# Designing a nanobody against a DUF7674 protein

The target is a DUF7674 domain-containing protein from Enterobacterales.

Target sequence: MNKRIQEYVEELASFSDEISAELSTSVEYWKPEYPPVILLFSQLGKAIVRSILNLDENNKRILFQYIEAGMISDNDELAVAVATGLVEALVTATDDNQYLWEIIEKELGEKSKEHALAWKDFGQ

Starting nanobody, numbered sequentially along the chain: EVQLVESGGGLVQPGGSLRLSCAASGFKVSAKMMSWVRQAPGKGLEWIGRIGILGTLYYNPSLKSLVTISRDNSKNTLYLQMNSLRAEDTATYYCATGLSSGRLGLTFAYWGQGTTVTVSS

All structures and mutation effects here are computed, and none is measured by experiment.

## 1. Candidate G52R

G52R, in the binder's CDR2 loop, sharply decreases predicted affinity. Gly52 only grazes target Glu10, and with arginine there is no reliable model of the complex. An acidic neighbor might seem to invite a positive charge, but there is probably no room for so large a side chain.

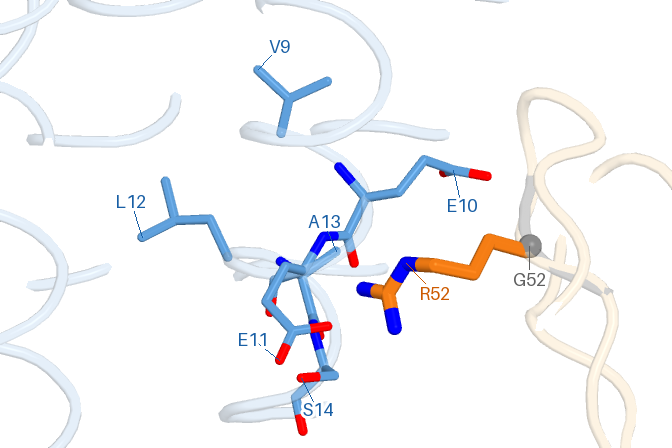
G52R is overlaid on the earlier pose near target Val9 to Ser14, with the old residue gray, the new one orange and the target blue. Throughout, dashed lines are the polar contacts of just the one model drawn; the discussion ignores those that don't recur across predictions.

## 2. Candidate I53V/T56S/R103S

I53V/T56S/R103S shortens side chains in CDR2 and CDR3 and is predicted to impair binding. In the starting binder, Ile53 rests against target Ser20, Leu23 and Ser24, Thr56 hydrogen-bonds to target Glu10, and Arg103 forms a salt bridge with target Glu11. The candidate's placement is uncertain, so lost packing and charge pairing are only plausible causes.

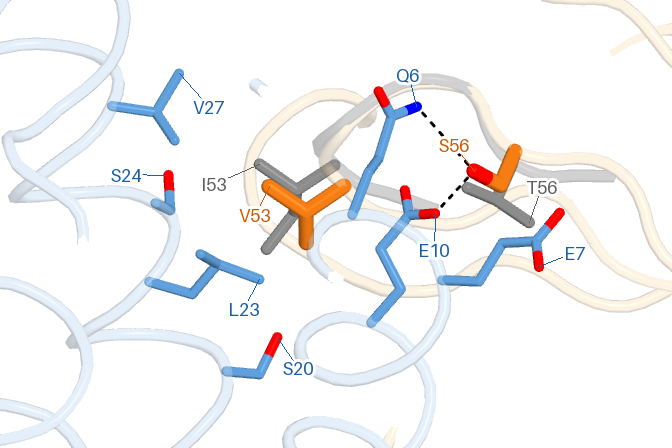
I53V and T56S are shown with target residues including Glu10, Ser20, Leu23 and Ser24.

## 3. Candidate L99V

With L99V in CDR3, computed binding goes up. Leu99 packs against target Ser14 and Ser16 and hydrogen-bonds through its backbone to target Asp17, whereas the shorter valine only brushes Ser14 and Asp17. These lighter contacts do not explain the gain. L99V is carried forward.

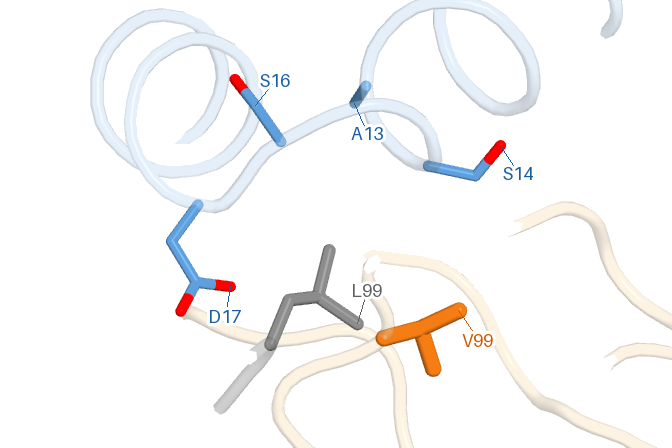
L99V is shown beside target Ala13, Ser14, Ser16 and Asp17.

## 4. Candidate M33W/S101M/G102A

Predicted affinity decreases when M33W/S101M/G102A adds bulk to CDR1 and CDR3. Trp33 lies against target Ser14 as methionine does, Met101 makes fuller contact with target Asn59 than serine, and Ala102 loses glycine's faint contact with Ser14. The extra bulk appears to buy little, though no single mutation can be blamed.

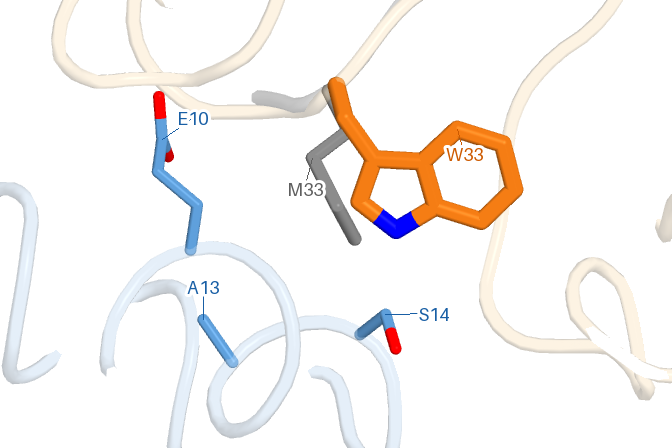
M33W is shown with target Glu10, Ala13 and Ser14.

## 5. Candidate T56I/Y58L/S101G

T56I/Y58L/S101G, spanning CDR2 and CDR3, is predicted to improve binding. Ile56 gives up threonine's side-chain hydrogen bonds to target Gln6 and Glu10, keeps the backbone bond to Glu10, and packs across target Lys3, Gln6, Glu7 and Glu10. These polar residues have carbon-rich stems, which can suit a hydrophobic partner.

Binder positions 58 and 101 remain in slight contact with the target. Elsewhere, Met33 gains contact with target Ala13, while Leu54 loses its backbone bond to target Gln6 and its contact with target Val27. Ile56 may contribute, but the gain belongs to the set, and all three mutations are kept.

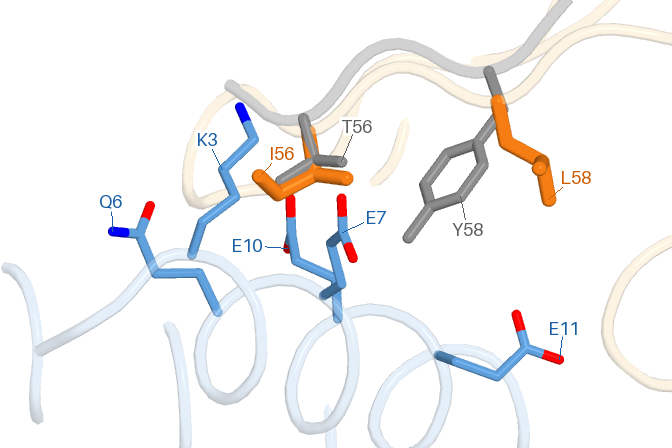
T56I and Y58L are shown with target Lys3, Gln6, Glu7, Glu10 and Glu11.

## 6. Candidate I56H

I56H in CDR2 makes computed binding go down relative to the best design so far. Histidine retains the contacts with target Glu7 and Glu10 but loses those with target Lys3 and Gln6, although binder Leu54 regains target Val27. A flat, polar ring probably covers this helix surface less well than isoleucine, which stays.

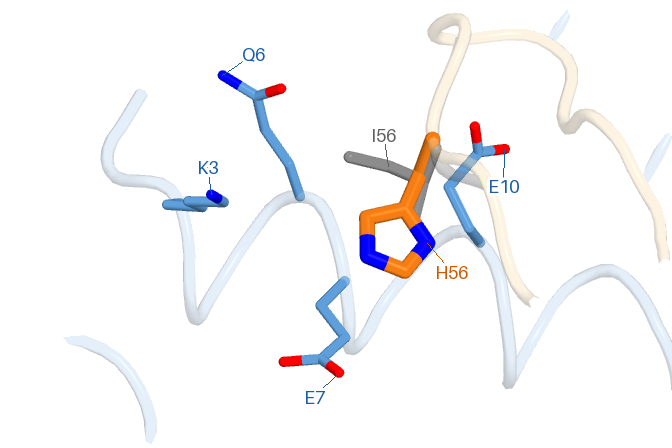
I56H is shown against target Lys3, Gln6, Glu7 and Glu10.

## 7. Candidate G52A/I56L/G98A

For G52A/I56L/G98A, in CDR2 and CDR3, predicted affinity decreases greatly. Beforehand, Gly52 and Gly98 lightly touch target Glu10 and Asp17, respectively, and Ile56 covers the neighboring helix surface. Afterward, no dependable pose emerges. Replacing glycine adds bulk and restricts backbone angles, either of which could upset a loop, but leucine's different branching may matter too.

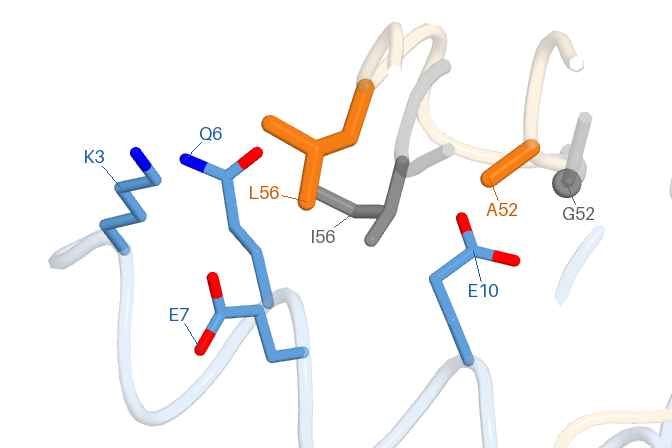
I56L and G52A are shown with target Lys3, Gln6, Glu7 and Glu10.

## 8. Candidate I53Q/G55V/R103G

I53Q/G55V/R103G, again in CDR2 and CDR3, is predicted to impair binding. Gln53 hydrogen-bonds to target Ser20 and still meets Leu23 and Ser24, and binder positions 53 and 55 keep their backbone bonds to target Glu10. Gly103, however, loses the salt bridge to target Glu11 and merely skims target Asn59.

Binder Ala31 and Leu54 gain contacts with target Ser24 and Val27, respectively, while Met33 loses target Ala13. The new interactions apparently do not repay the losses, perhaps because polar groups must shed water to bond.

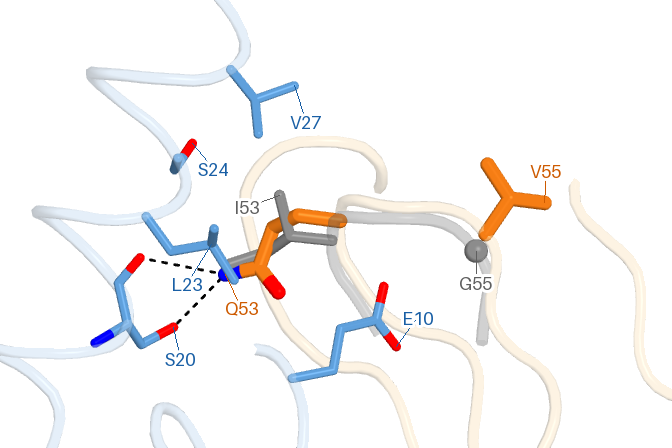
I53Q and G55V are shown with target Glu10, Ser20, Leu23, Ser24 and Val27.

## 9. Candidate I53R

Computed binding goes down steeply with I53R in CDR2. Isoleucine sits against target Ser20, Leu23 and Ser24, whereas the arginine variant cannot be placed with confidence. This uncharged patch probably accommodates a long, charged side chain poorly.

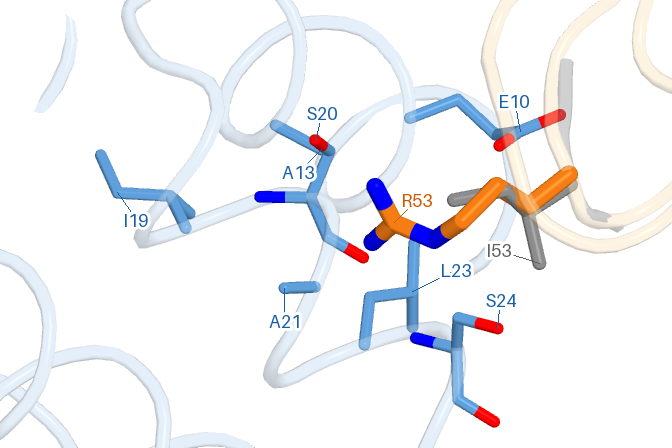
I53R is overlaid on the earlier pose near target Glu10, Ser20, Leu23 and Ser24.

## 10. Candidate S100R

S100R in CDR3 leaves predicted affinity about the same. Serine scarcely reaches target Ser14 and Phe15, and arginine finds no lasting partner, suggesting that it points into solvent. The best design so far keeps Ser100.

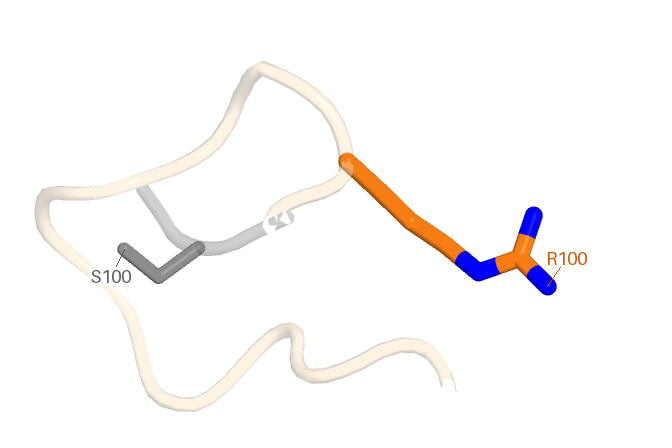
S100R is shown with the old binder laid onto the new pose and no target residue close enough to draw.

## 11. Candidate I53K

I53K in CDR2 is predicted to impair binding severely. Isoleucine's fit against target Ser20, Leu23 and Ser24 gives way to a complex too uncertain to interpret. Lysine thus echoes arginine, supporting the inference that length and positive charge are a poor combination here.

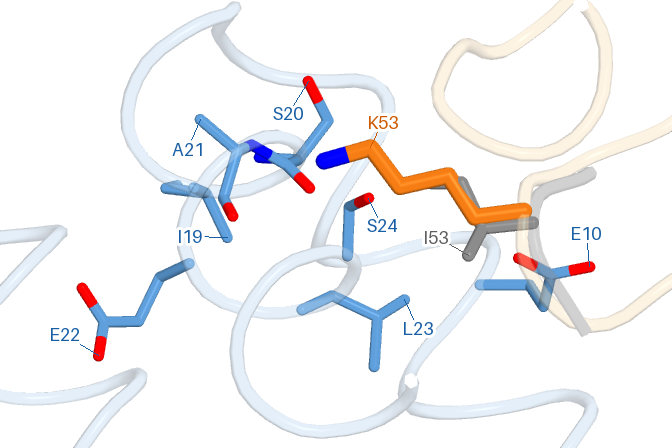
I53K is overlaid on the earlier pose beside target Glu10 and Ile19 to Ser24.

## 12. Candidate M34I

With M34I in CDR1, computed binding is essentially unchanged. Neither side chain makes persistent contact with the target, and a new backbone hydrogen bond from binder Ala31 to target Ser24 brings no evident benefit. The mutation is not kept.

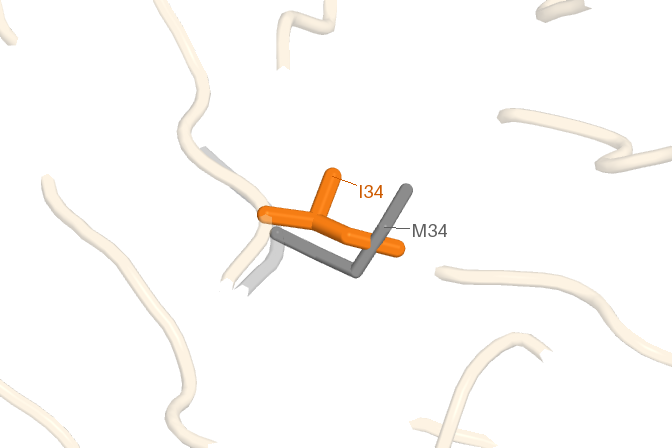
M34I is shown with no target residue near enough to draw.

## 13. Candidate G52H

Predicted affinity decreases sharply with G52H in CDR2. Glycine just reaches target Glu10, and histidine yields no trustworthy pose. Together with arginine, and less directly alanine, this suggests that the loop needs glycine's small size or backbone freedom.

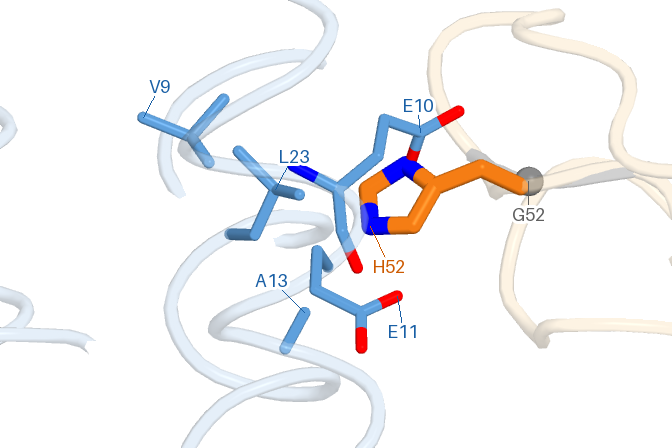
G52H is overlaid on the earlier pose among target Val9, Glu10, Glu11, Ala13 and Leu23.

## 14. Candidate M33N

M33N in CDR1 increases predicted affinity. Methionine's packing against target Ala13 and Ser14 is replaced by a hydrogen bond from asparagine to the backbone of target Glu10, and binder Leu54 regains target Val27. A short amide seems well placed to reach the helix backbone. M33N joins the best design so far.

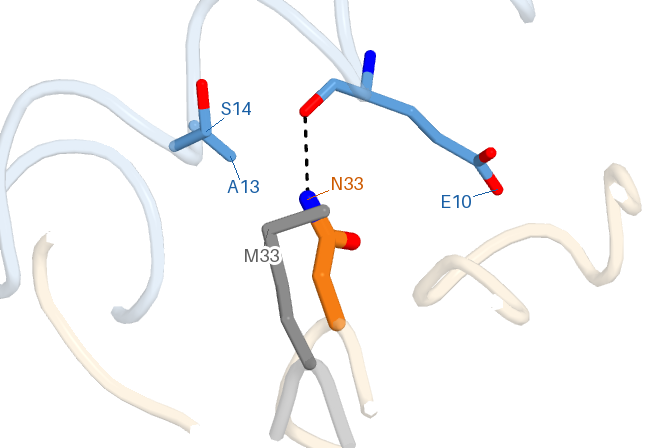
M33N is shown with target Glu10, Ala13 and Ser14.

## 15. Candidate I53N/L54V/R103N

Computed binding goes far down with I53N/L54V/R103N in CDR2 and CDR3. Before the change, Ile53 covers the patch around target Leu23, Leu54 contacts target Gln6, Glu10, Val27 and Tyr34, and Arg103 now bonds to target Glu11 through its backbone. The candidate has no reliable pose, but reduced hydrophobic packing is a reasonable suspicion.

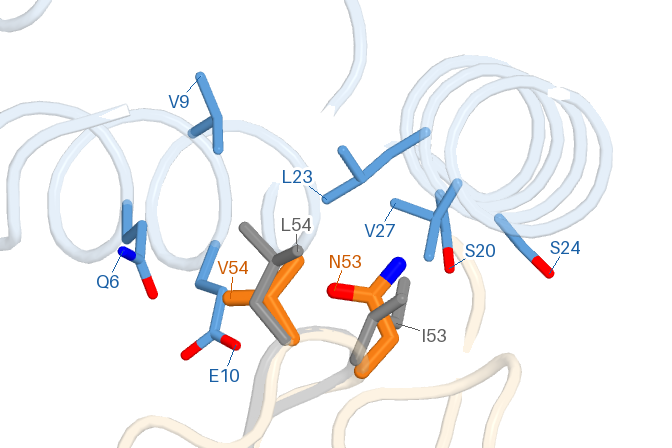
I53N and L54V are overlaid on the earlier pose near target Gln6, Glu10, Leu23 and Val27.

## 16. Candidate N33S/I53F/G102R

N33S/I53F/G102R alters every CDR and is predicted to impair binding greatly. It replaces residues that hydrogen-bond to target Glu10 (Asn33), pack around target Leu23 (Ile53) and bond through the backbone to target Ser14 (Gly102). Phenylalanine or arginine may crowd the interface, but the new arrangement is too uncertain to tell.

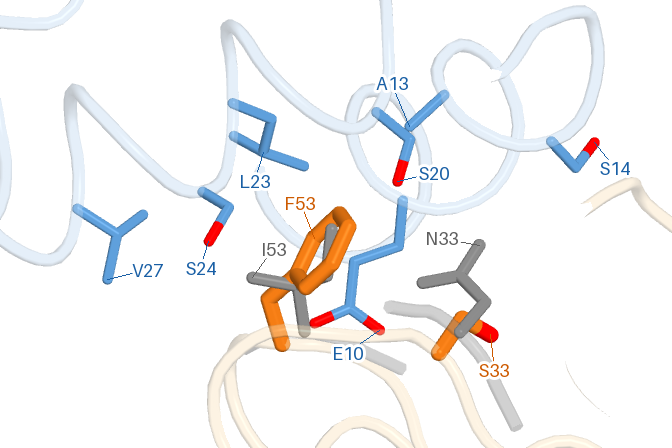
I53F and N33S are shown with target residues including Glu10, Ser14, Ser20 and Leu23.

## 17. Candidate R50A/I53F/I56Q

A large decrease in predicted affinity follows R50A/I53F/I56Q, all in CDR2. Alanine cannot make Arg50's salt bridge to target Glu11, and both isoleucines that pack against the target helices are replaced. No convincing pose results, and the effects cannot be separated.

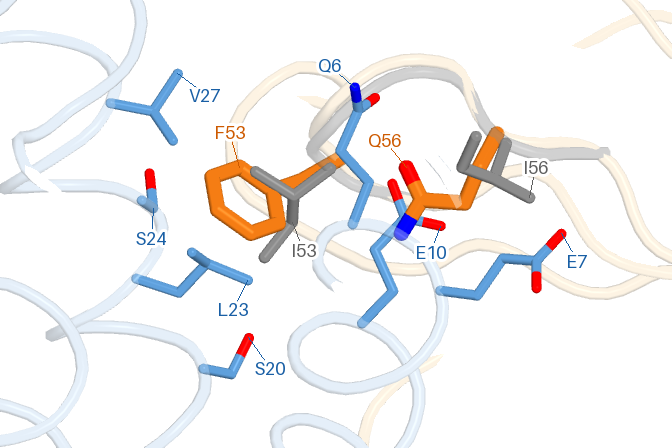
I53F and I56Q are overlaid on the earlier pose near target Gln6, Glu7, Glu10 and Leu23.

## 18. Candidate R50N/V99S/G101S

With R50N/V99S/G101S in CDR2 and CDR3, computed binding goes down steeply. Asn50 loses the salt bridge to target Glu11. Ser99 trades valine's packing, now against target Phe15 and Ser16, for a backbone bond with target Asp17, and the backbone bond at binder position 101 moves from target Ser14 to Asn59.

The changes spread: Asn33 shifts its bond from target Glu10 to Ala13, and Leu54 loses target Val27 and Tyr34. Gly102 gains a backbone bond with target Phe15 and Arg103 a salt bridge with target Glu11, but these apparently do not compensate.

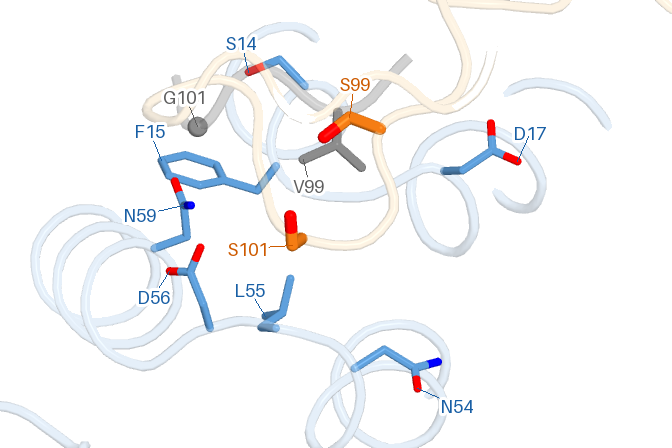
V99S and G101S are shown with target residues including Ser14, Phe15, Asp17 and Asn59.

## The resulting design and what the target favors

The overall best is candidate 14, which carries M33N/T56I/Y58L/L99V/S101G. Its predicted binding is far better than that of the starting nanobody, and its interface is modelled with confidence.

Final sequence: EVQLVESGGGLVQPGGSLRLSCAASGFKVSAKNMSWVRQAPGKGLEWIGRIGILGILLYNPSLKSLVTISRDNSKNTLYLQMNSLRAEDTATYYCATGVSGGRLGLTFAYWGQGTTVTVSS

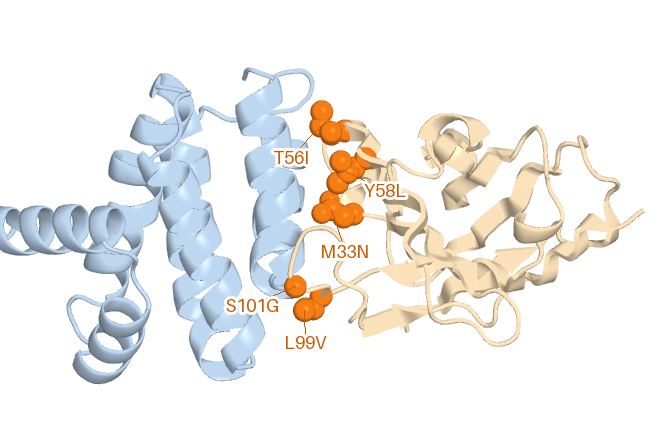
The final complex is shown with the target pale blue, the binder pale orange and the side chains that differ from the start as orange spheres.

The predictions favor a binder organized around target Glu10. The binder backbone at positions 53 to 56 hydrogen-bonds to this residue, the short amide of Asn33 reaches its backbone, and the positive Arg50 pairs with neighboring target Glu11.

Aliphatic side chains supply the packing: Ile53 around target Leu23, Leu54 toward target Val27 and Tyr34, and Ile56 along the helix from target Lys3 to Glu10. In CDR3, the compact Val99 meets target Phe15 and Ser16, the backbone of Ser100, Gly101 and Gly102 bonds to target Ser14, and that of Arg103 bonds to target Glu11.

Single mutations argue for keeping glycine at binder position 52 and for avoiding long, positive side chains at 53 and histidine at 56. The predictions also favor retaining Arg50 and Leu54, though that evidence comes only from combined mutations. The substitutions tried at positions 34 and 100 offer no predicted gain.